Mutations in a minibinder against a DUF4440 domain-containing protein

The surface this binder covers belongs to a DUF4440 domain-containing protein from Buchananella hordeovulneris. One part of it is helical and mostly small and nonpolar, around Pro15, Ala16 and Ala19. Next comes a loop running from Arg54 through Pro55 and Ala56 to Asn57. The rest is a broad face of strands and loops, where Trp42, Tyr61, Leu82 and Ile84 lie among positively charged arginines, including Arg18, Arg87 and Arg91.

The binder is a minibinder of 75 residues. Helix 1 and helix 3 lie against the helical patch and the Arg54 to Asn57 loop, and the loop after helix 2 runs over the strands. Every structure and outcome here is computed, by comparing the interface scores a structure prediction model gives to each design; nothing has been measured.

Target: MSRDAWAREEALLQPAVRADPATVARLLSPDFVEFGLSGRSWQRAETIAALSARPANTAGYVLIDRQARLLDADTVELTYRLKIGARSSRRTSRWRYDGERLRCYFHRGVAED
Starting binder: SLSREARRAILERQLASTRERLEKRKELREEGGGGEEVEAAIEAADDAPGEDPLTDEELRAQLPETIKQLRELAQ

Backbone model:
Amino acid sequence: MSRDAWAREEALLQPAVRADPATVARLLSPDFVEFGLSGRSWQRAETIAALSARPANTAGYVLIDRQARLLDADTVELTYRLKIGARSSRRTSRWRYDGERLRCYFHRGVAED
Amino acid sequence: SLSREARRAILERQLASTRERLEKRKELREEGGGGEEVEAAIEAADDAPGEDPLTDEELRAQLPETIKQLRELAQ
């Protein structure tokens, strides 16, 4: 479960995946919510639309200090630092099986000083 | 895995998007004359789902990287 969740977390950073709303939709639960560095929240439809509308070049993004924690039999929480140049943020994602699919239902970024 | 054509299209959209964001920041600063209100407007314009706000330096650094990726794809 953890290895599959990390692969999917990394996939959401890939430009080809972000540019494909159908692929992003399969990775996000219907109740997906995320919180940005500003503290604003967005829901699934907003995230799907924004990822394809604003194609970021994520080639220099690096995930470090990765940890995974089982919350229950079907749910894993990923924590890591996302490094972009000299800045980094702490990230939390929660992935849960929805039948046969592993989907993200929560993501939060918090700035680091 | 994507075709070469599809990868090129994504990179071209990335390049155009980065240029557009830099131009919008330039326009906002020229109209507002610089200052905290203008910088807050730029940050708010960058506040989007799945995206972190980038400094000018970080955003500008994407240009040569995207151009390099396009050149490598063309070989």

Each mutant below is built from the running best, which at first is the starting binder. Try to guess each outcome before reading on.

What happens when the loop after helix 2 takes P49D and A48V together?

Prediction: the mutant scores below the starting binder, which remains the running best. Binder Pro49 packs on the target's Trp42, Glu46, Thr47 and Ala50, while Asp49 packs on Arg54 instead. Binder Asp46 also loses its salt bridge with Arg54. A likely reason is that a small charged side chain is a poor substitute for proline on this largely nonpolar spot. Val48 makes only slight contact, as Ala48 did.

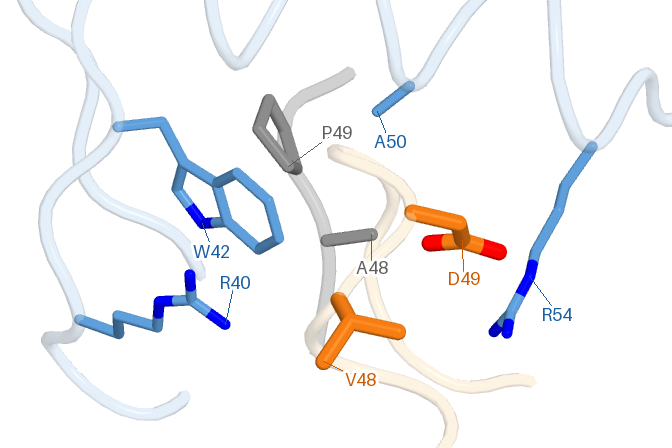
P49D and A48V near the target's Arg40, Trp42, Ala50 and Arg54, with the old side chains in gray, the new ones in orange and the target's residues in blue. Only one of the repeated predictions is pictured each time, with dashes for its possible hydrogen bonds; the discussion ignores those that don't recur across predictions.

What if helix 1 takes I10T and helix 2 takes A45S?

Prediction: binding is weaker, and the starting binder stays the running best. Ile10 packs on the target's Pro15, Ala16 and Ala19; Thr10 keeps only Pro15. Threonine is smaller and more polar, which probably suits this nonpolar patch less well. Position 45 has little contact before or after the change.

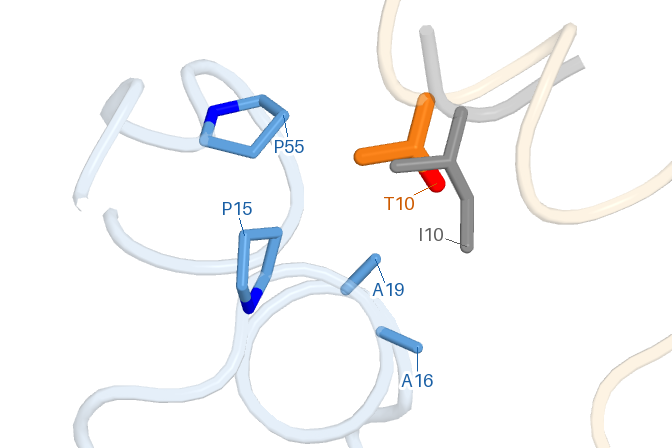
I10T beside the target's Pro15, Ala16, Ala19 and Pro55.

What if Q14M in helix 1 is joined by A48Q and E51I in the loop after helix 2?

Prediction: this mutant is expected to enhance affinity, and it becomes the running best. Gln14 packs on the target's Pro55, Ala56 and Asn57 and hydrogen-bonds to the backbone of Ala56. Met14 gives up that bond, keeps the packing and adds Pro15. The gain may come partly from a nonpolar side chain meeting a nonpolar patch, but three mutations arrive together. Gln48 and Ile51 have only slight contact here, while the unchanged Asp52 gains a hydrogen bond to the target's Tyr61.

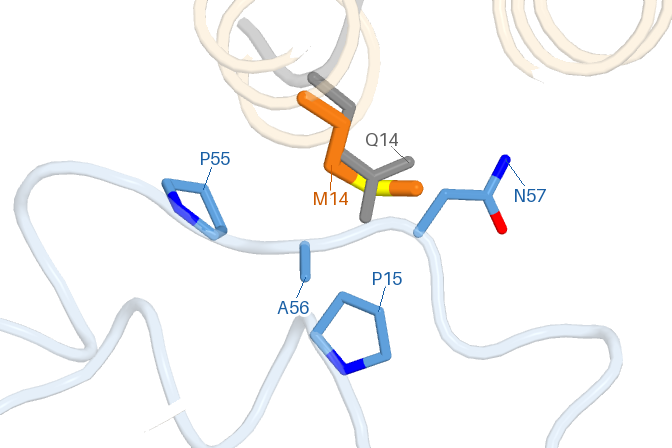
Q14M beside the target's Pro15, Pro55, Ala56 and Asn57.

What does M14P in helix 1 do, combined with I51V in the loop?

Prediction: the mutant is predicted to destabilize the complex relative to the running best, which is kept. Pro14 still packs on the target's Pro15 and Asn57 and gains a backbone hydrogen bond to Asn57, but it loses Pro55 and Ala56. Proline is shorter than methionine, so it probably covers less of the patch. Position 51 has little contact with either side chain.

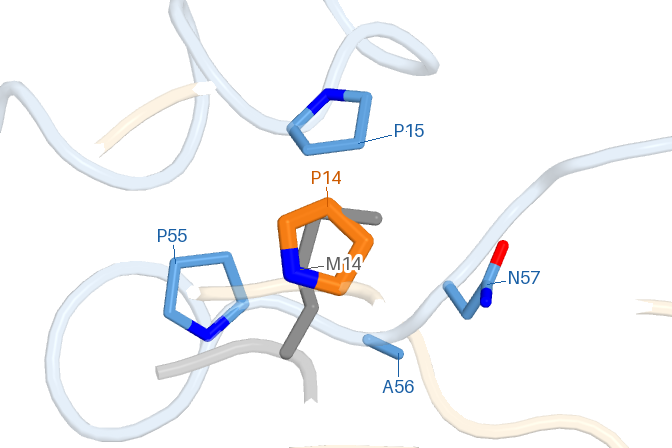
M14P beside the target's Pro15, Pro55, Ala56 and Asn57.

What if three loop positions change at once, with D52L, Q48I and G34E?

Prediction: the mutant scores below the running best, which does not change. Asp52 has a salt bridge with the target's Arg91 and a hydrogen bond to Tyr61. Leu52 packs on Leu37, Ile84, Arg87 and Ser88 and makes a backbone hydrogen bond to Tyr61, but the salt bridge is gone. The extra packing seems not to repay the lost charge pairing, though the other mutations may contribute. Glu34 finds no lasting contact, and Ile48 has very little.

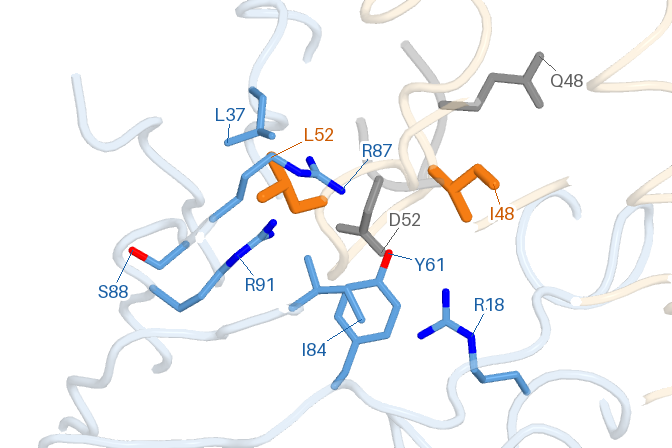
D52L and Q48I near the target's Arg18, Leu37, Tyr61, Ile84, Arg87, Ser88 and Arg91.

What if helix 1 takes I10L and helix 3 takes R71E?

Prediction: the pair is neutral, about level with the running best, so it is not carried forward. Leu10 keeps the target's Pro15 and Ala16 and exchanges Ala19 for Pro55. Isoleucine and leucine are alike in size and polarity, which fits so small a change. Position 71 has no lasting contact in either version.

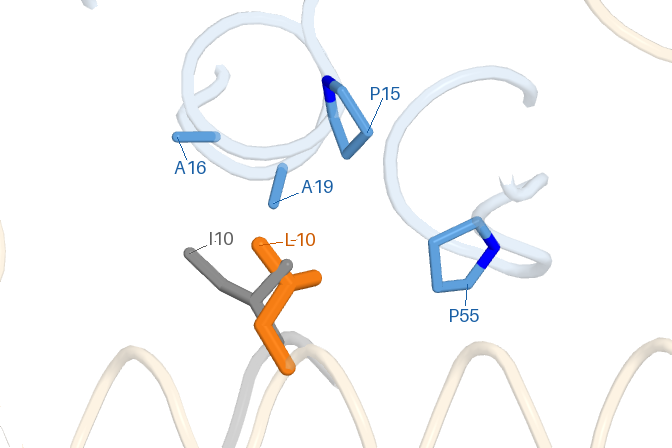
I10L beside the target's Pro15, Ala16, Ala19 and Pro55.

What if D52F in the loop comes with R13L and S17Q in helix 1?

Prediction: the mutant is strongly deleterious, far below the running best, which stands. The model no longer settles on a clear pose, so there are no new contacts to compare. In the running best, Asp52 has its salt bridge with the target's Arg91, Arg13 hydrogen-bonds to the backbone of Ser52, and Ser17 packs on Arg54. Phenylalanine and leucine cannot supply the charge they replace, which may matter, but the three effects cannot be separated.

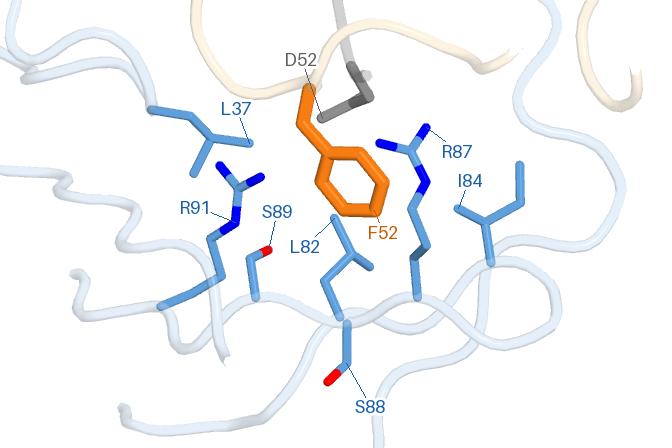
D52F near the target's Leu37, Leu82, Ile84, Arg87, Ser88, Ser89 and Arg91.

What does E58R in helix 3 do, together with G32F at the far end of helix 1?

Prediction: binding is stronger, and this mutant becomes the running best. Glu58 has only slight contact with the target's Ile84, Gly85 and Ala86, whereas Arg58 packs on Ile84, perhaps because it is longer. The whole pose also shifts. Binder Ser17 and Arg21 now hydrogen-bond to the backbone of Arg54, Glu43 forms a salt bridge with Arg87, and Ile51 packs on Arg18, Tyr61 and Leu82. Phe32 has no lasting contact, so its share is unknown.

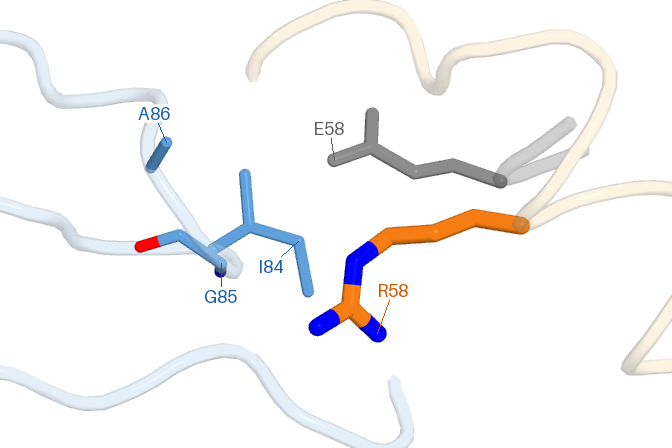
E58R beside the target's Ile84, Gly85 and Ala86.

What if the loop takes I51E while helix 2 takes E43R?

Prediction: the complex is strongly destabilized, and the running best is kept. Glu51 packs on the target's Tyr61 and hydrogen-bonds to it, but loses Arg18 and Leu82. Arg43 loses the salt bridge with Arg87, as expected when a positive charge replaces a negative one opposite an arginine. The hydrogen bonds from binder Ser17 and Arg21 to Arg54 also vanish. Which mutation costs more cannot be told.

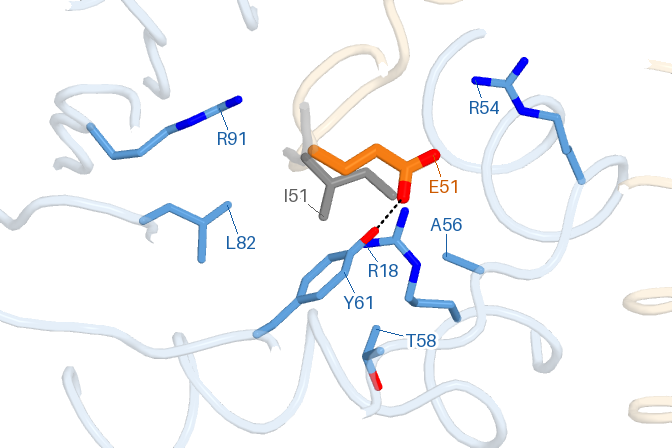
I51E near the target's Arg18, Arg54, Ala56, Thr58, Tyr61, Leu82 and Arg91.

What if M14Q and I10L in helix 1 are combined with I51E in the loop?

Prediction: affinity is expected to be much reduced, and the running best holds. Gln14 regains a hydrogen bond to the backbone of the target's Ala56 but loses Pro15. Leu10 packs on Pro15 and Pro55 in place of Ala16. Glu51 has little contact, where Ile51 packed on Arg18, Tyr61 and Leu82. Swapping a nonpolar side chain for a charged one at position 51 is a plausible part of the loss, though not an isolated one.

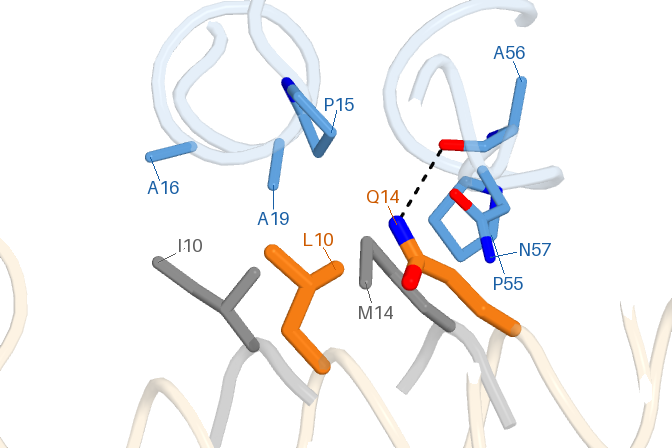
M14Q and I10L near the target's Pro15, Ala16, Ala19, Pro55, Ala56 and Asn57.

What if helix 1 takes R13I and E20R, and helix 3 takes R58K?

Prediction: the mutant scores far below the running best, which is unchanged. Ile13 still packs on the target's Pro55 but loses the hydrogen bond to the backbone of Ser52, which a purely nonpolar side chain cannot make. Lys58 no longer packs on Ile84, and binder Ser17 loses its contacts with Arg54. Arg20 has no lasting contact. The blame cannot be divided.

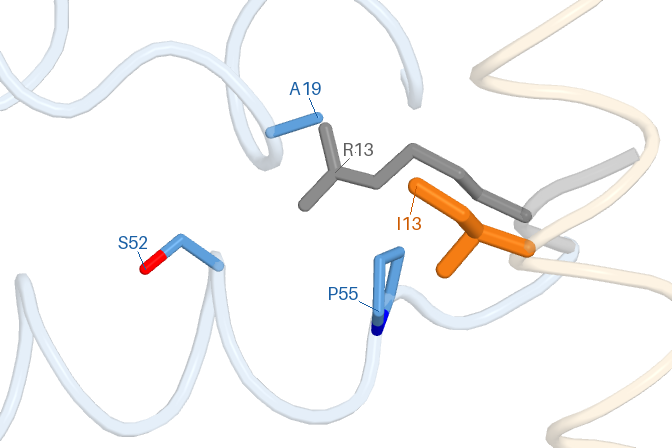
R13I beside the target's Ala19, Ser52 and Pro55.

What if D52Y in the loop is joined by R13K in helix 1 and L2M near the start of the chain?

Prediction: binding is weaker, so the running best stays. In the running best, Asp52 has salt bridges with the target's Arg87 and Arg91 and a hydrogen bond to Ser89. Tyr52 loses all of these, though it packs on Leu37, Arg87, Ser88 and Ala111 and keeps the backbone hydrogen bond to Tyr61. The missing negative charge is a likely factor. Lys13 keeps Pro55 but not the bond to Ser52, while Met2 packs on Ala16.

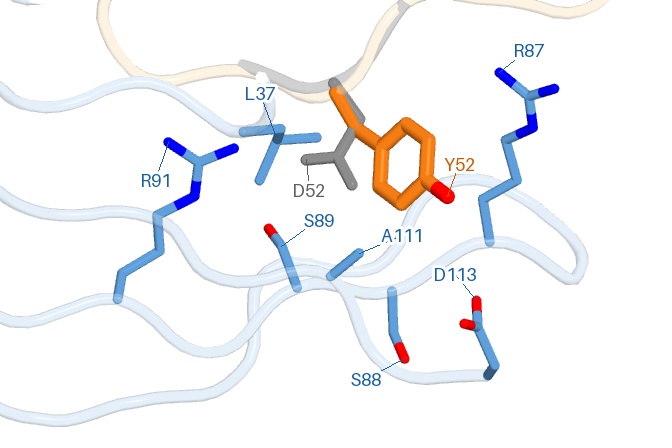
D52Y near the target's Leu37, Arg87, Ser88, Ser89, Arg91, Ala111 and Asp113.

What if the same loop takes D52L, P53Q and Q48L?

Prediction: the mutant is strongly deleterious, and the running best is kept. No clear pose emerges, so only the old contacts can be read. Asp52 has its two salt bridges, and Pro53 packs on the target's Arg87 and makes a backbone hydrogen bond to it. Leucine cannot pair with the arginines, which may explain part of the result, but not a measurable part.

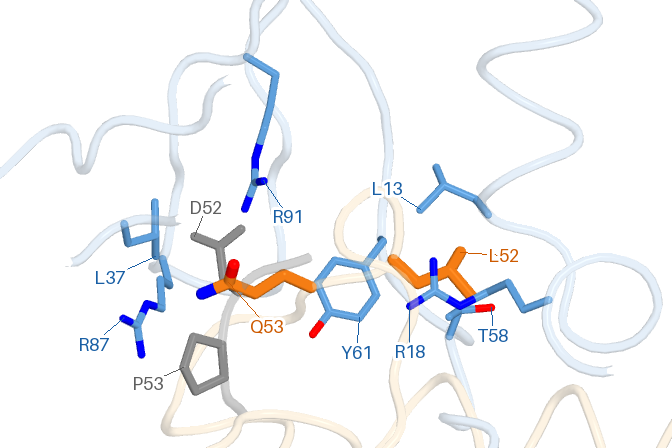
D52L and P53Q near the target's Leu13, Arg18, Leu37, Thr58, Tyr61, Arg87 and Arg91.

What if L2F near the start of the chain is paired with T18S in helix 1?

Prediction: the mutant scores far below the running best, which remains in place. Again the model gives no clear pose. Leu2 has only slight contact with the target's Ala16, and Thr18 only slight contact with Asn57, so the contacts do not explain so large a drop.

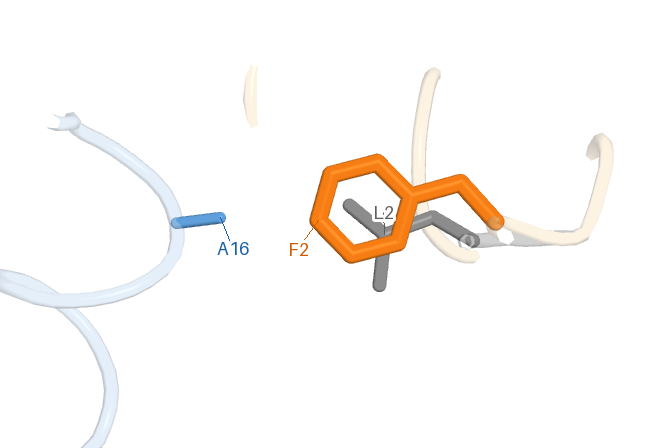
L2F beside the target's Ala16.

What if helix 1 takes I10L and L28M?

Prediction: the pair is beneficial, and this mutant becomes the running best. Ile10 packs on the target's Ala16 in the current pose; Leu10 packs on both Pro15 and Ala16. Binder Leu2 now packs on Ala16 too, and Asp47 gains a hydrogen bond to the backbone of Leu37. A nonpolar side chain suits this patch, but Met28, which has no lasting contact, may also play a part.

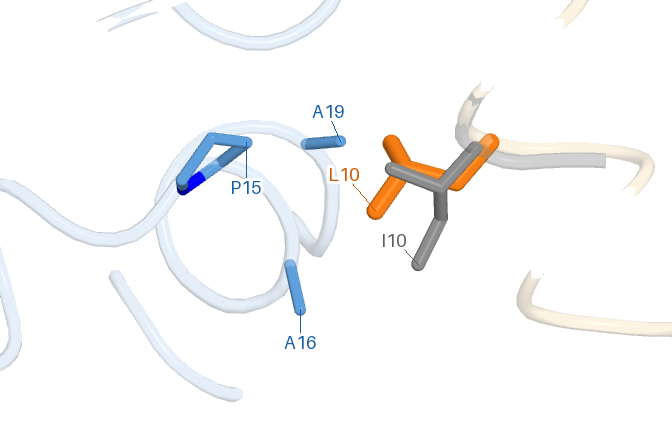
I10L beside the target's Pro15, Ala16 and Ala19.

What if D52Q in the loop is combined with L10Y in helix 1?

Prediction: the mutant is expected to reduce affinity, and the running best stands. Gln52 hydrogen-bonds to Ser89 and to the backbones of the target's Leu82 and Arg87, yet has no salt bridge with Arg87 or Arg91. A neutral side chain cannot replace that charge pairing, which probably counts here. Tyr10 packs on Pro15 and Ala19 but loses Ala16, and may share the cost.

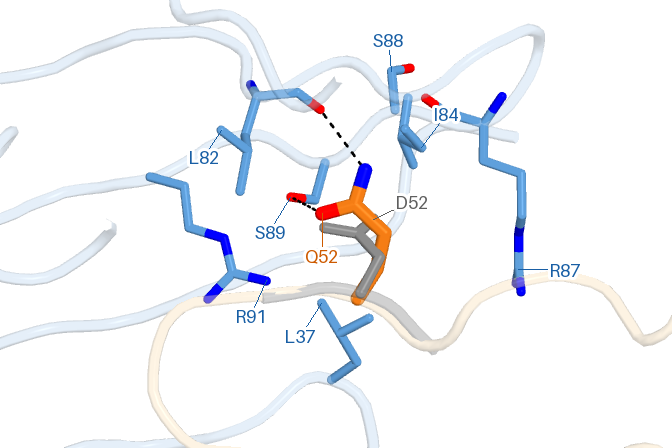
D52Q near the target's Leu37, Leu82, Ile84, Arg87, Ser88, Ser89 and Arg91.

What if helix 3 takes R58S and helix 2 takes E43Q?

Prediction: the complex is strongly destabilized, and the running best does not change. The pose shifts. Ser58, a much shorter side chain, has only slight contact with the target's Tyr61 and Ile84. Gln43 is neutral and loses the salt bridge with Arg87, and binder Ser17 loses its contacts with Arg54. The two mutations cannot be told apart.

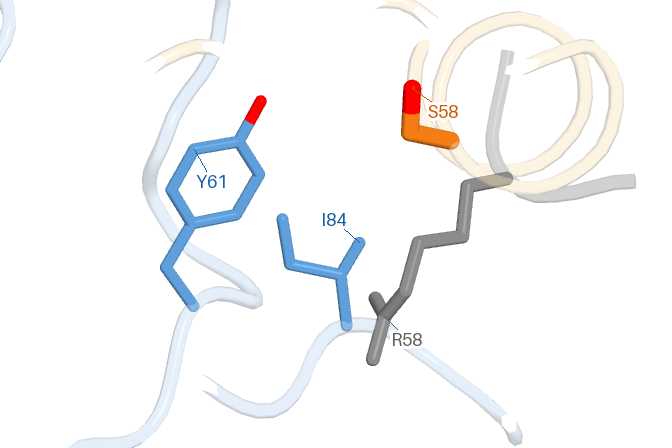
R58S beside the target's Tyr61 and Ile84.

What if helix 1 takes L10Y and R21E?

Prediction: binding is much weaker than for the running best, which is kept. Arg21 lies close to the target's Arg54, so a negative charge might look attractive there. But Arg21 also packs on Arg54 and hydrogen-bonds to its backbone, and the shorter glutamate may not preserve this. With no clear pose, and with Tyr10 changed as well, that remains a guess.

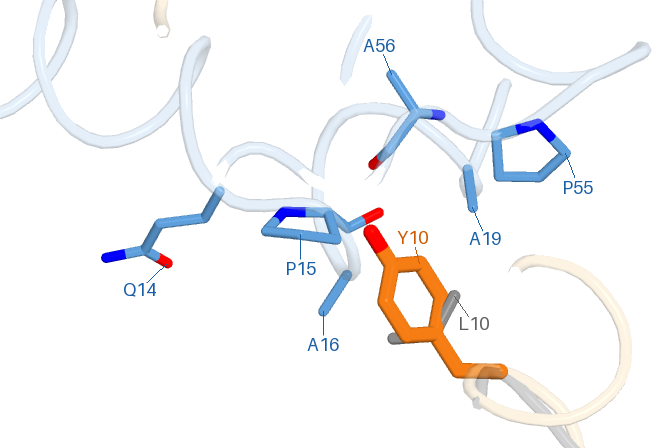
L10Y near the target's Gln14, Pro15, Ala16, Ala19, Pro55 and Ala56.

The overall best is therefore the mutant that brought in I10L and L28M, on top of Q14M, A48Q, E51I, G32F and E58R. It is predicted to bind far more strongly than the starting binder.

Final binder: SLSREARRALLERMLASTRERLEKRKEMREEFGGGEEVEAAIEAADDQPGIDPLTDERLRAQLPETIKQLRELAQ

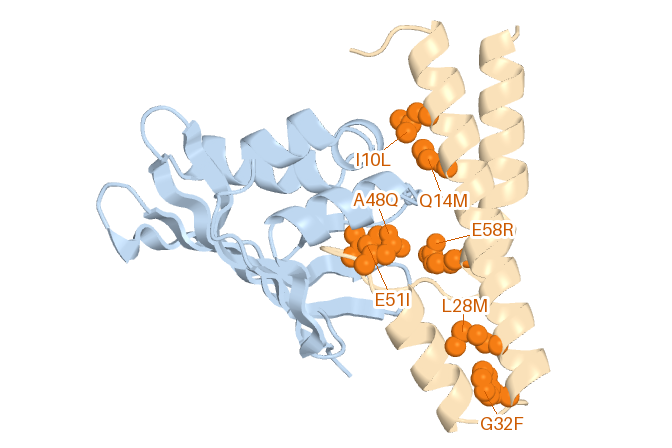
The whole final complex, with the target in pale blue, the binder in pale orange, and the side chains that differ from the start as orange spheres.

What does this target want from a binder? The predictions favor nonpolar side chains at positions 10 and 14, against the target's Pro15, Ala16 and Pro55. Leucine or isoleucine does well at 10, where threonine and tyrosine appear only in weaker mutants. Methionine is the favored choice at 14, over proline and glutamine.

Position 52 should stay aspartate, facing Arg87 and Arg91: leucine, phenylalanine, tyrosine and glutamine all come with losses, though always beside other mutations. Glutamate at 43 also appears to serve Arg87, and neither arginine nor glutamine holds up there. Isoleucine at 51 suits the spot by Arg18, Tyr61 and Leu82 in the final pose, and returning to glutamate is best avoided.

Proline is favored at 49, and probably at 53. Arginine is favored at 13, where lysine, leucine and isoleucine all come with losses, and at 21 and 58, where a long side chain reaches Arg54 and Ile84. Most of these mutations were made in groups, so each lesson is a lead to test alone, and whether any of these designs truly binds is still unknown.